Researcher: A tryptophan sits among the helices and loops of this site on an SRPBCC domain-containing protein from Nisaea. The binder is a 69-residue minibinder.

Target sequence: MTLTFLKSPRGADPVVVEGRFKVPPERLFRAWTTPEDLLNWFGGDNMLETAKVDLRTGGSWHFTFEEKDGTRDVLHGEYLEVEAPSRLVFSWRHHKLTEAGRGEDTPASEVTLTFEADGEETFMRLVHRHVESEGSRSNIGGGWEASFSKIRALVEETATETAPLETA

Starting binder: MTEEQRFYEENRPQFEAMARLAARGGPYSRADNRLYNQVLSKLVKALELFGAEAPVSRYLAAQIRGASR

Modelled complex:
Amino acid sequence: MTLTFLKSPRGADPVVVEGRFKVPPERLFRAWTTPEDLLNWFGGDNMLETAKVDLRTGGSWHFTFEEKDGTRDVLHGEYLEVEAPSRLVFSWRHHKLTEAGRGEDTPASEVTLTFEADGEETFMRLVHRHVESEGSRSNIGGGWEASFSKIRALVEETATETAPLETA
Amino acid sequence: MTEEQRFYEENRPQFEAMARLAARGGPYSRADNRLYNQVLSKLVKALELFGAEAPVSRYLAAQIRGASR
């Protein structure tokens, strides 16, 4: 598998994922912060079923993934910094929901996301730190690689260009 | 049959369902969102296998654009 976005070594802390995207920072910031957009791309191969976002410092976010084998993954956390359209920092916890109930949350890790304009492109960089185990960091890196591939396809291949100035 | 044609044929029911979704428009149900997500994943695969200029890649991108919110 070709890795386009993942830049950190496998299992390293922090996990670093970055790339350039042919859209302005505002479009990427919106994709990360709008439930309707998140449902389209977030999670790569795992379909996001719900997304709730209270976009403010101290606000919470809460994502649930489609059930598999009676088990559902839940990701959630708090926004630590919200600086539209250039920067987003949030805490990250995970637990499972099963028929037996809610599993234990992971310790909080932290994601820092920046969007820097570069002409008509945006350089997007994600740094995910404090994930406890090498195995978890490797899995998270793979997940971010897949998600970045999907958001790129979404924003670049489905973007609506400015309408043509003339038609014949 | 080319590899691109085989890719399309293997996924024809899903791509045809997506074409109907794109033509119909919203509002979008949970099942519509699942289909959209699945086809977006196929677009990612097509981009990897065939590049952005391949007919199947352009076709799928157009369907996703037609169903985007």

What kind of evidence do we have?

Modeller: The structures and every effect on binding are computed, not measured, and reflect a prediction model's assessment of the interface. Each trial is compared with the baseline, the best design so far.

Researcher: What does arginine 65 to alanine do, in the binder's third helix?

Modeller: It ranks far lower. Arg65 hydrogen-bonds to the backbone of target Glu157 and rests against target Thr158. Alanine probably lacks the reach for either, and the variant cannot be placed reliably.

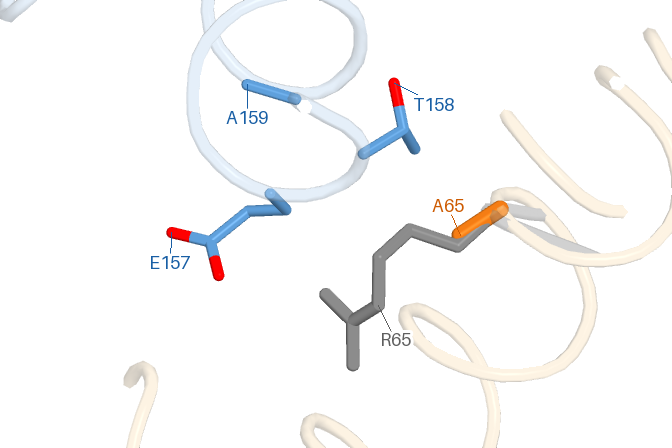
Arginine 65 to alanine, overlaid on the baseline pose by target Glu157 and Thr158, with the old side chain gray, the new orange and target residues blue. These views use one predicted model apiece and draw its polar contacts as dashes; the text goes by what most predictions agree on, which may be fewer bonds.

Researcher: What about leucine 40 to methionine and leucine 43 to alanine in the second helix, with isoleucine 64 and arginine 65 both to glutamine?

Modeller: The set is predicted to diminish binding greatly. In the baseline, Leu40 nestles among target Trp41, Lys150, Ala153 and Leu154, while binder Leu43 meets target Ala153 and binder Ile64 meets target Thr158. No dependable pose emerges, and the blame cannot be divided.

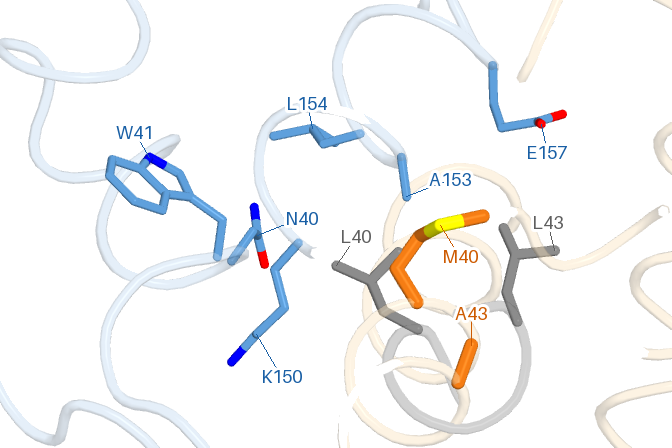
Leucine 40 to methionine and leucine 43 to alanine, near target Trp41 and Ala153.

Researcher: And asparagine 33 to isoleucine, tyrosine 36 to glutamine, valine 44 to tyrosine and arginine 65 to glutamine?

Modeller: Together they rank far lower, with the binder's placement uncertain. Along the baseline's second helix, Asn33 grazes target Met47, Tyr36 lies against target Asn40 and Leu154, and Val44 against target Ser149 and Lys150. Any of the four mutations could be responsible.

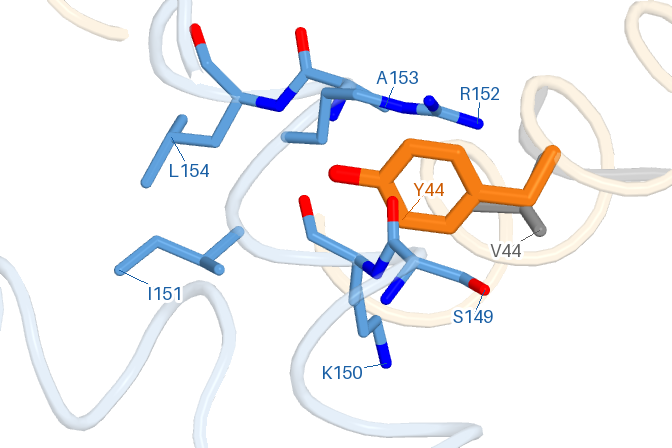
Valine 44 to tyrosine, overlaid on the baseline pose by target Ser149 and Lys150.

Researcher: How does isoleucine 64 to tyrosine fare?

Modeller: It ranks about the same, so the baseline stays. The ring leans on target Thr158 as isoleucine does, suggesting that extra bulk adds little. Binder Leu40 loses its contact with target Trp41.

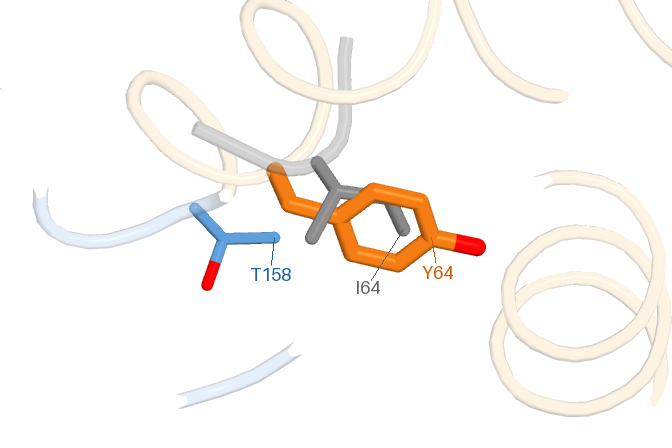
Isoleucine 64 to tyrosine, beside target Thr158.

Researcher: And tyrosine 36 to phenylalanine?

Modeller: That is predicted to boost binding greatly, and it becomes the baseline. The ring still meets target Asn40 and Leu154, while binder Asn37 gains a hydrogen bond to the backbone of target Phe42. Only a hydroxyl is removed. Perhaps it is costly to bury, or its absence lets the helix settle better.

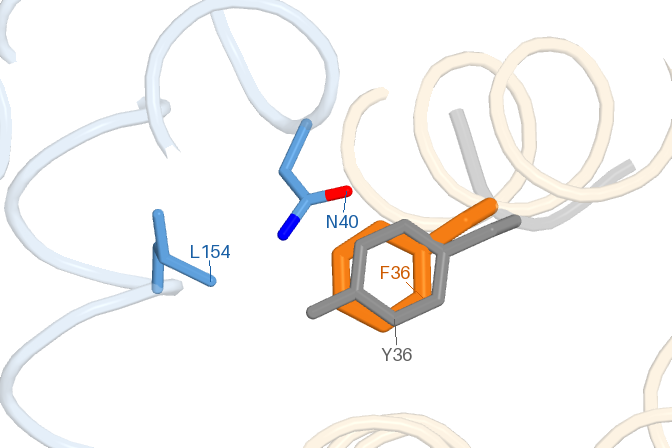
Tyrosine 36 to phenylalanine, with target Asn40 and Leu154.

Researcher: What happens with leucine 40 to tyrosine?

Modeller: It is expected to reduce affinity sharply. Leucine's fit among target Trp41, Lys150, Ala153 and Leu154 gives way to an unresolved pose. That space may be too tight for an aromatic ring.

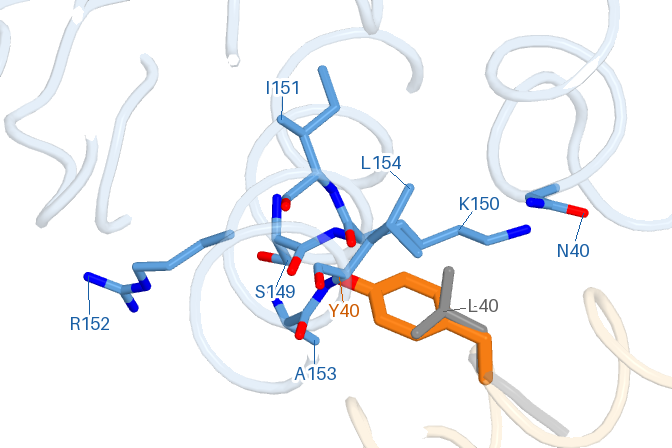
Leucine 40 to tyrosine, overlaid on the baseline pose by target Lys150, Ala153 and Leu154.

Researcher: Take asparagine 37 to arginine, leucine 43 to aspartate, alanine 61 to serine and arginine 65 to valine.

Modeller: This variant ranks far lower and has no trustworthy placement. Baseline Asn37, in the second helix, hydrogen-bonds to target Lys150 and the backbone of target Leu39 and Phe42. Binder Ala61 touches target Glu157, with which binder Arg65 now forms a salt bridge. Aspartate would also put a charge beside nonpolar target Ala153. The trial isolates none of these effects.

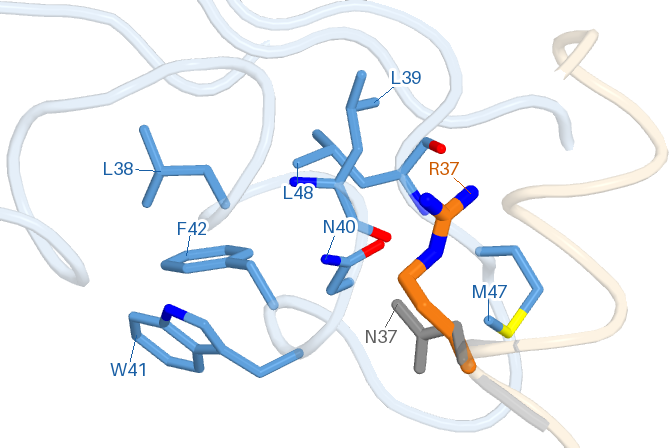
Asparagine 37 to arginine, overlaid on the baseline pose by target Leu39 and Phe42.

Researcher: And asparagine 37 to isoleucine, alone?

Modeller: It is predicted to diminish binding severely, and the pose becomes uncertain. Isoleucine is similar in size, but its side chain cannot hydrogen-bond to the target's backbone or Lys150, so the amide seems to be what matters.

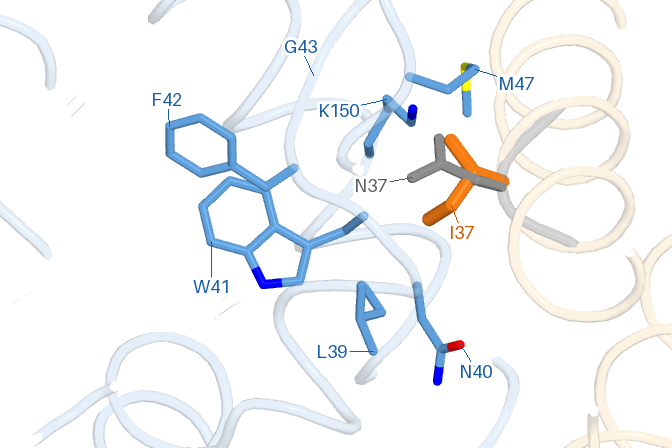
Asparagine 37 to isoleucine, overlaid on the baseline pose by target Leu39, Phe42 and Lys150.

Researcher: What does isoleucine 64 to asparagine do?

Modeller: It ranks far lower. Isoleucine only brushes target Thr158 in this baseline, asparagine only brushes target Ala153 and Leu154, and binder Phe36 loses contact with target Leu154. Those small changes hardly explain the drop. Since tyrosine is tolerated in the earlier baseline, a sizeable, mostly nonpolar side chain may help support the third helix.

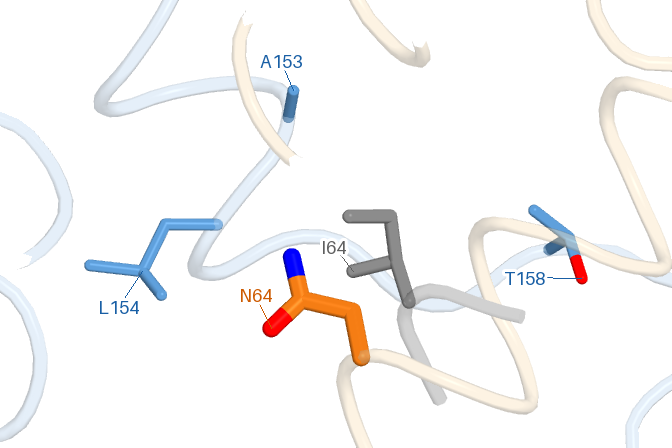
Isoleucine 64 to asparagine, with target Ala153, Leu154 and Thr158.

Researcher: How about arginine 65 to asparagine?

Modeller: That is expected to reduce affinity greatly. Arginine pairs with target Glu157 and lies against target Thr160. Short, neutral asparagine cannot form that salt bridge, and no reliable pose results.

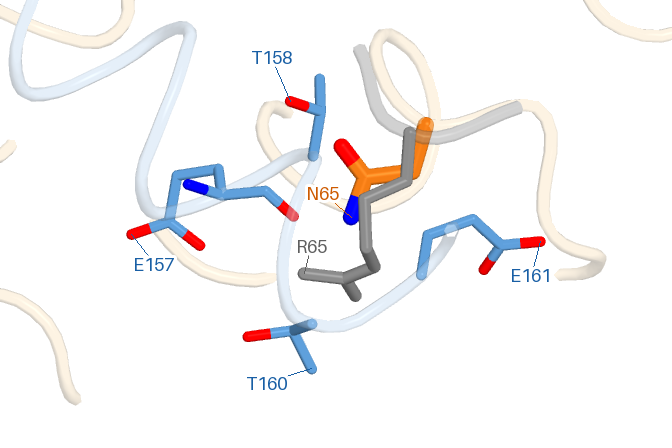
Arginine 65 to asparagine, overlaid on the baseline pose by target Glu157 and Thr160.

Researcher: And arginine 65 to leucine?

Modeller: Leucine also ranks far lower. It rests on target Thr158, and binder Leu47 picks up target Glu157, but the salt bridge is gone. Binder Asn37 also loses its bond to target Phe42, and binder Arg30 its contact with target Glu49.

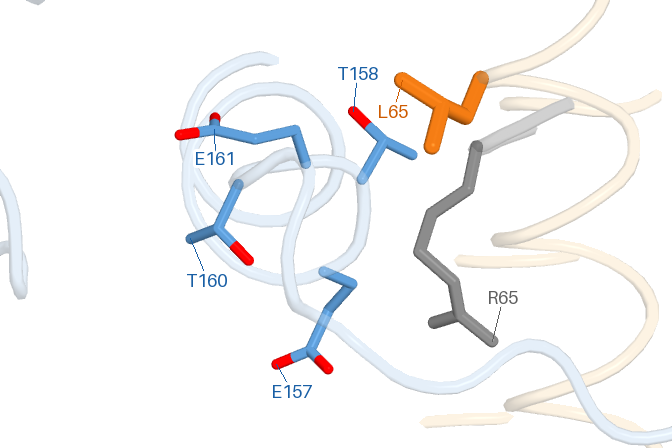
Arginine 65 to leucine, near target Glu157 and Thr158.

Researcher: What of arginine 65 to isoleucine?

Modeller: It is predicted to diminish binding steeply. Isoleucine likewise trades the salt bridge for contact with target Thr158. Binder Leu43 reaches target Glu157, but binder Asn37 lets go of target Asn40 and Phe42. Every replacement here is consistent with a need for arginine's length and charge.

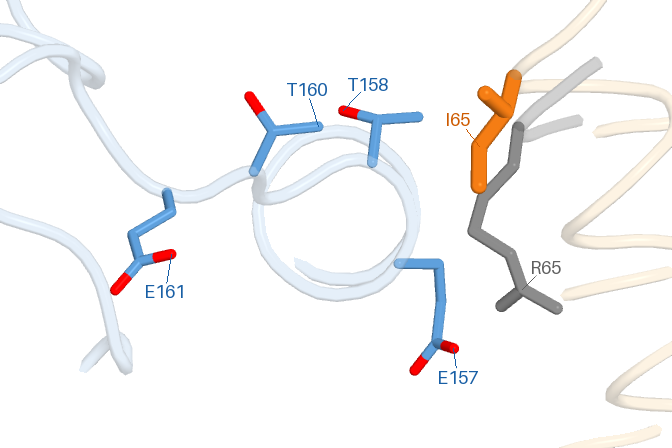
Arginine 65 to isoleucine, near target Glu157 and Thr158.

Researcher: How does leucine 40 to tryptophan compare?

Modeller: It ranks far lower, with no settled position on the target. As with tyrosine, the ring probably overfills the space leucine occupies beside target Trp41 and Leu154.

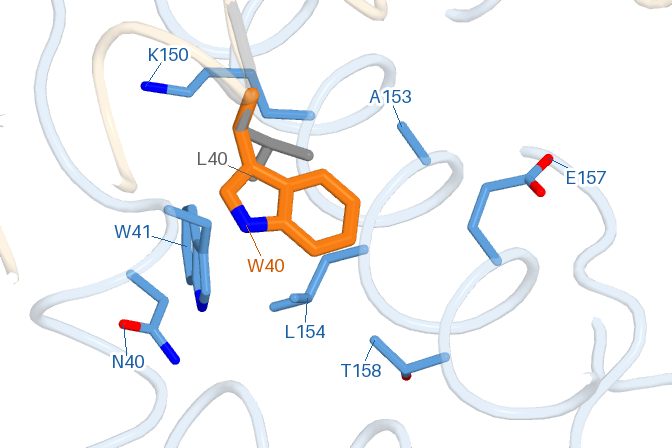
Leucine 40 to tryptophan, overlaid on the baseline pose by target Trp41 and Leu154.

Researcher: What about alanine 52 to arginine, in the loop after the binder's second helix?

Modeller: It is expected to enhance affinity and is carried forward. Alanine has no lasting target contact, whereas arginine forms a salt bridge with target Glu157. That pairing apparently outweighs the lost contact between binder Arg30 and target Glu49.

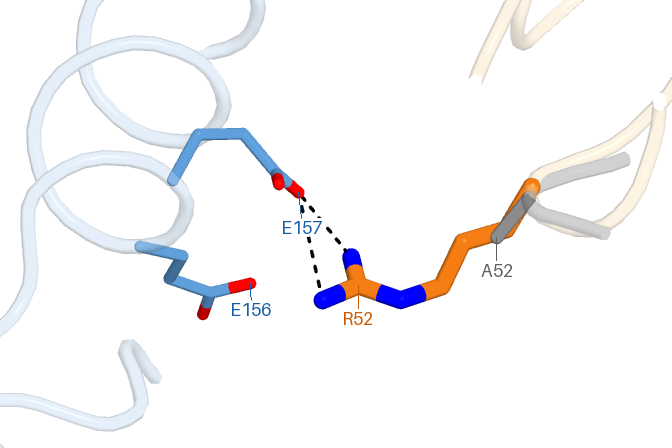
Alanine 52 to arginine, with target Glu156 and Glu157.

Researcher: And arginine 30 to lysine, asparagine 33 to arginine, valine 44 to aspartate and glutamate 48 to glutamine, all in the second helix?

Modeller: The combination ranks higher and becomes the baseline. Binder Lys30 forms a salt bridge with target Glu49, which arginine only skims, and touches target Glu66. Binder Arg33 replaces faint contacts with a hydrogen bond to the backbone of target Leu48. Where valine rests against target Ser149 and Lys150, binder Asp44 hydrogen-bonds to that serine and pairs with target Arg152. Binder Gln48 meets that arginine too, whereas glutamate has no consistent partner.

The pose also shifts: binder Arg34 gains a salt bridge with target Glu66, binder Asn37 exchanges a backbone bond to target Leu39 for one to target Trp41, and binder Ser41 loses its bond to target Lys150. Better charge matching is plausible, but no single mutation can take the credit.

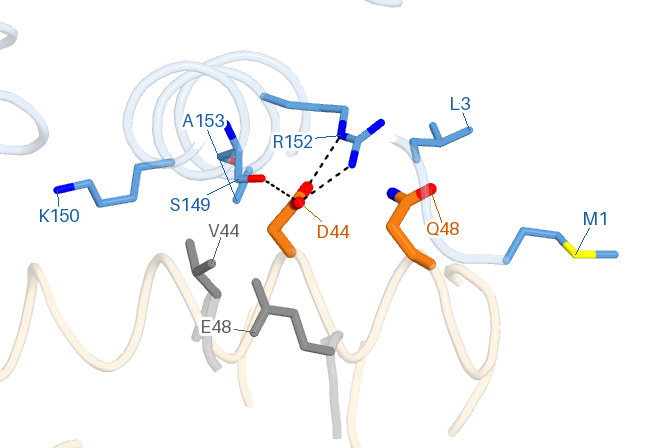
Valine 44 to aspartate and glutamate 48 to glutamine, near target Ser149 and Arg152.

Researcher: What follows from glutamine 5 to glutamate in the first helix, with lysine 30 to arginine, aspartate 44 to valine and glutamine 48 to glutamate?

Modeller: They are expected to reduce affinity, so the baseline holds. Binder position 5 has no stable target contact either way. The three reversions remove the salt bridges to target Glu49 and Arg152, along with binder Gln48's contact. The pose moves, and binder Arg33, though retained, loses its bond to target Leu48, suggesting that this bond depends on the other positions.

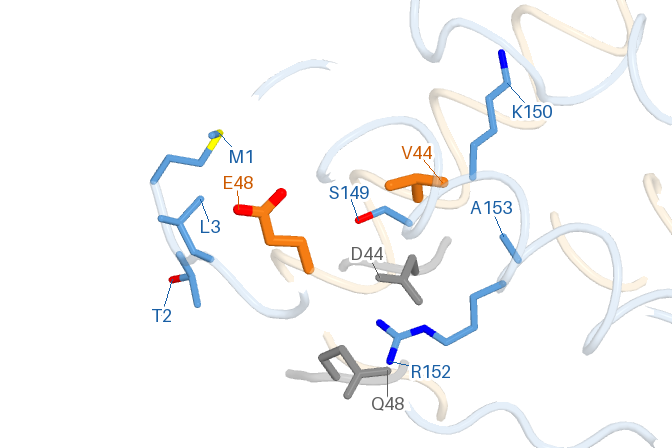
Aspartate 44 to valine and glutamine 48 to glutamate, near target Ser149, Lys150 and Arg152.

Researcher: Which design is best overall?

Modeller: The one carrying Lys30, Arg33, Phe36, Asp44, Gln48 and Arg52. It ranks far higher than the start, and its interface is predicted with confidence.

Its sequence: MTEEQRFYEENRPQFEAMARLAARGGPYSKADRRLFNQVLSKLDKALQLFGREAPVSRYLAAQIRGASR

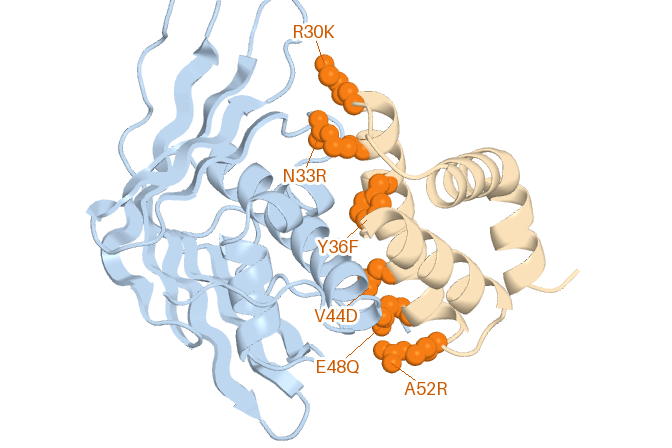
The final complex, with the target pale blue, the binder pale orange and side chains that differ from the start as orange spheres.

Researcher: So what does this target want from a binder?

Modeller: The predictions favor a snug center on the binder's second helix: phenylalanine at 36 against target Leu154, leucine at 40 beside target Trp41, and asparagine at 37 bonding to the target's backbone and Lys150.

Around it they favor complementary charges: binder Arg65 for target Glu157, and binder Arg52 for target Glu156 and Glu157. Binder Lys30, Arg33, Asp44 and Gln48 are favored as a group, facing target Glu49, Leu48, Ser149 and Arg152.

On the binder, they argue against large rings at 40, a ring hydroxyl at 36, a nonpolar replacement at 37, asparagine at 64 and uncharged substitutes for Arg65.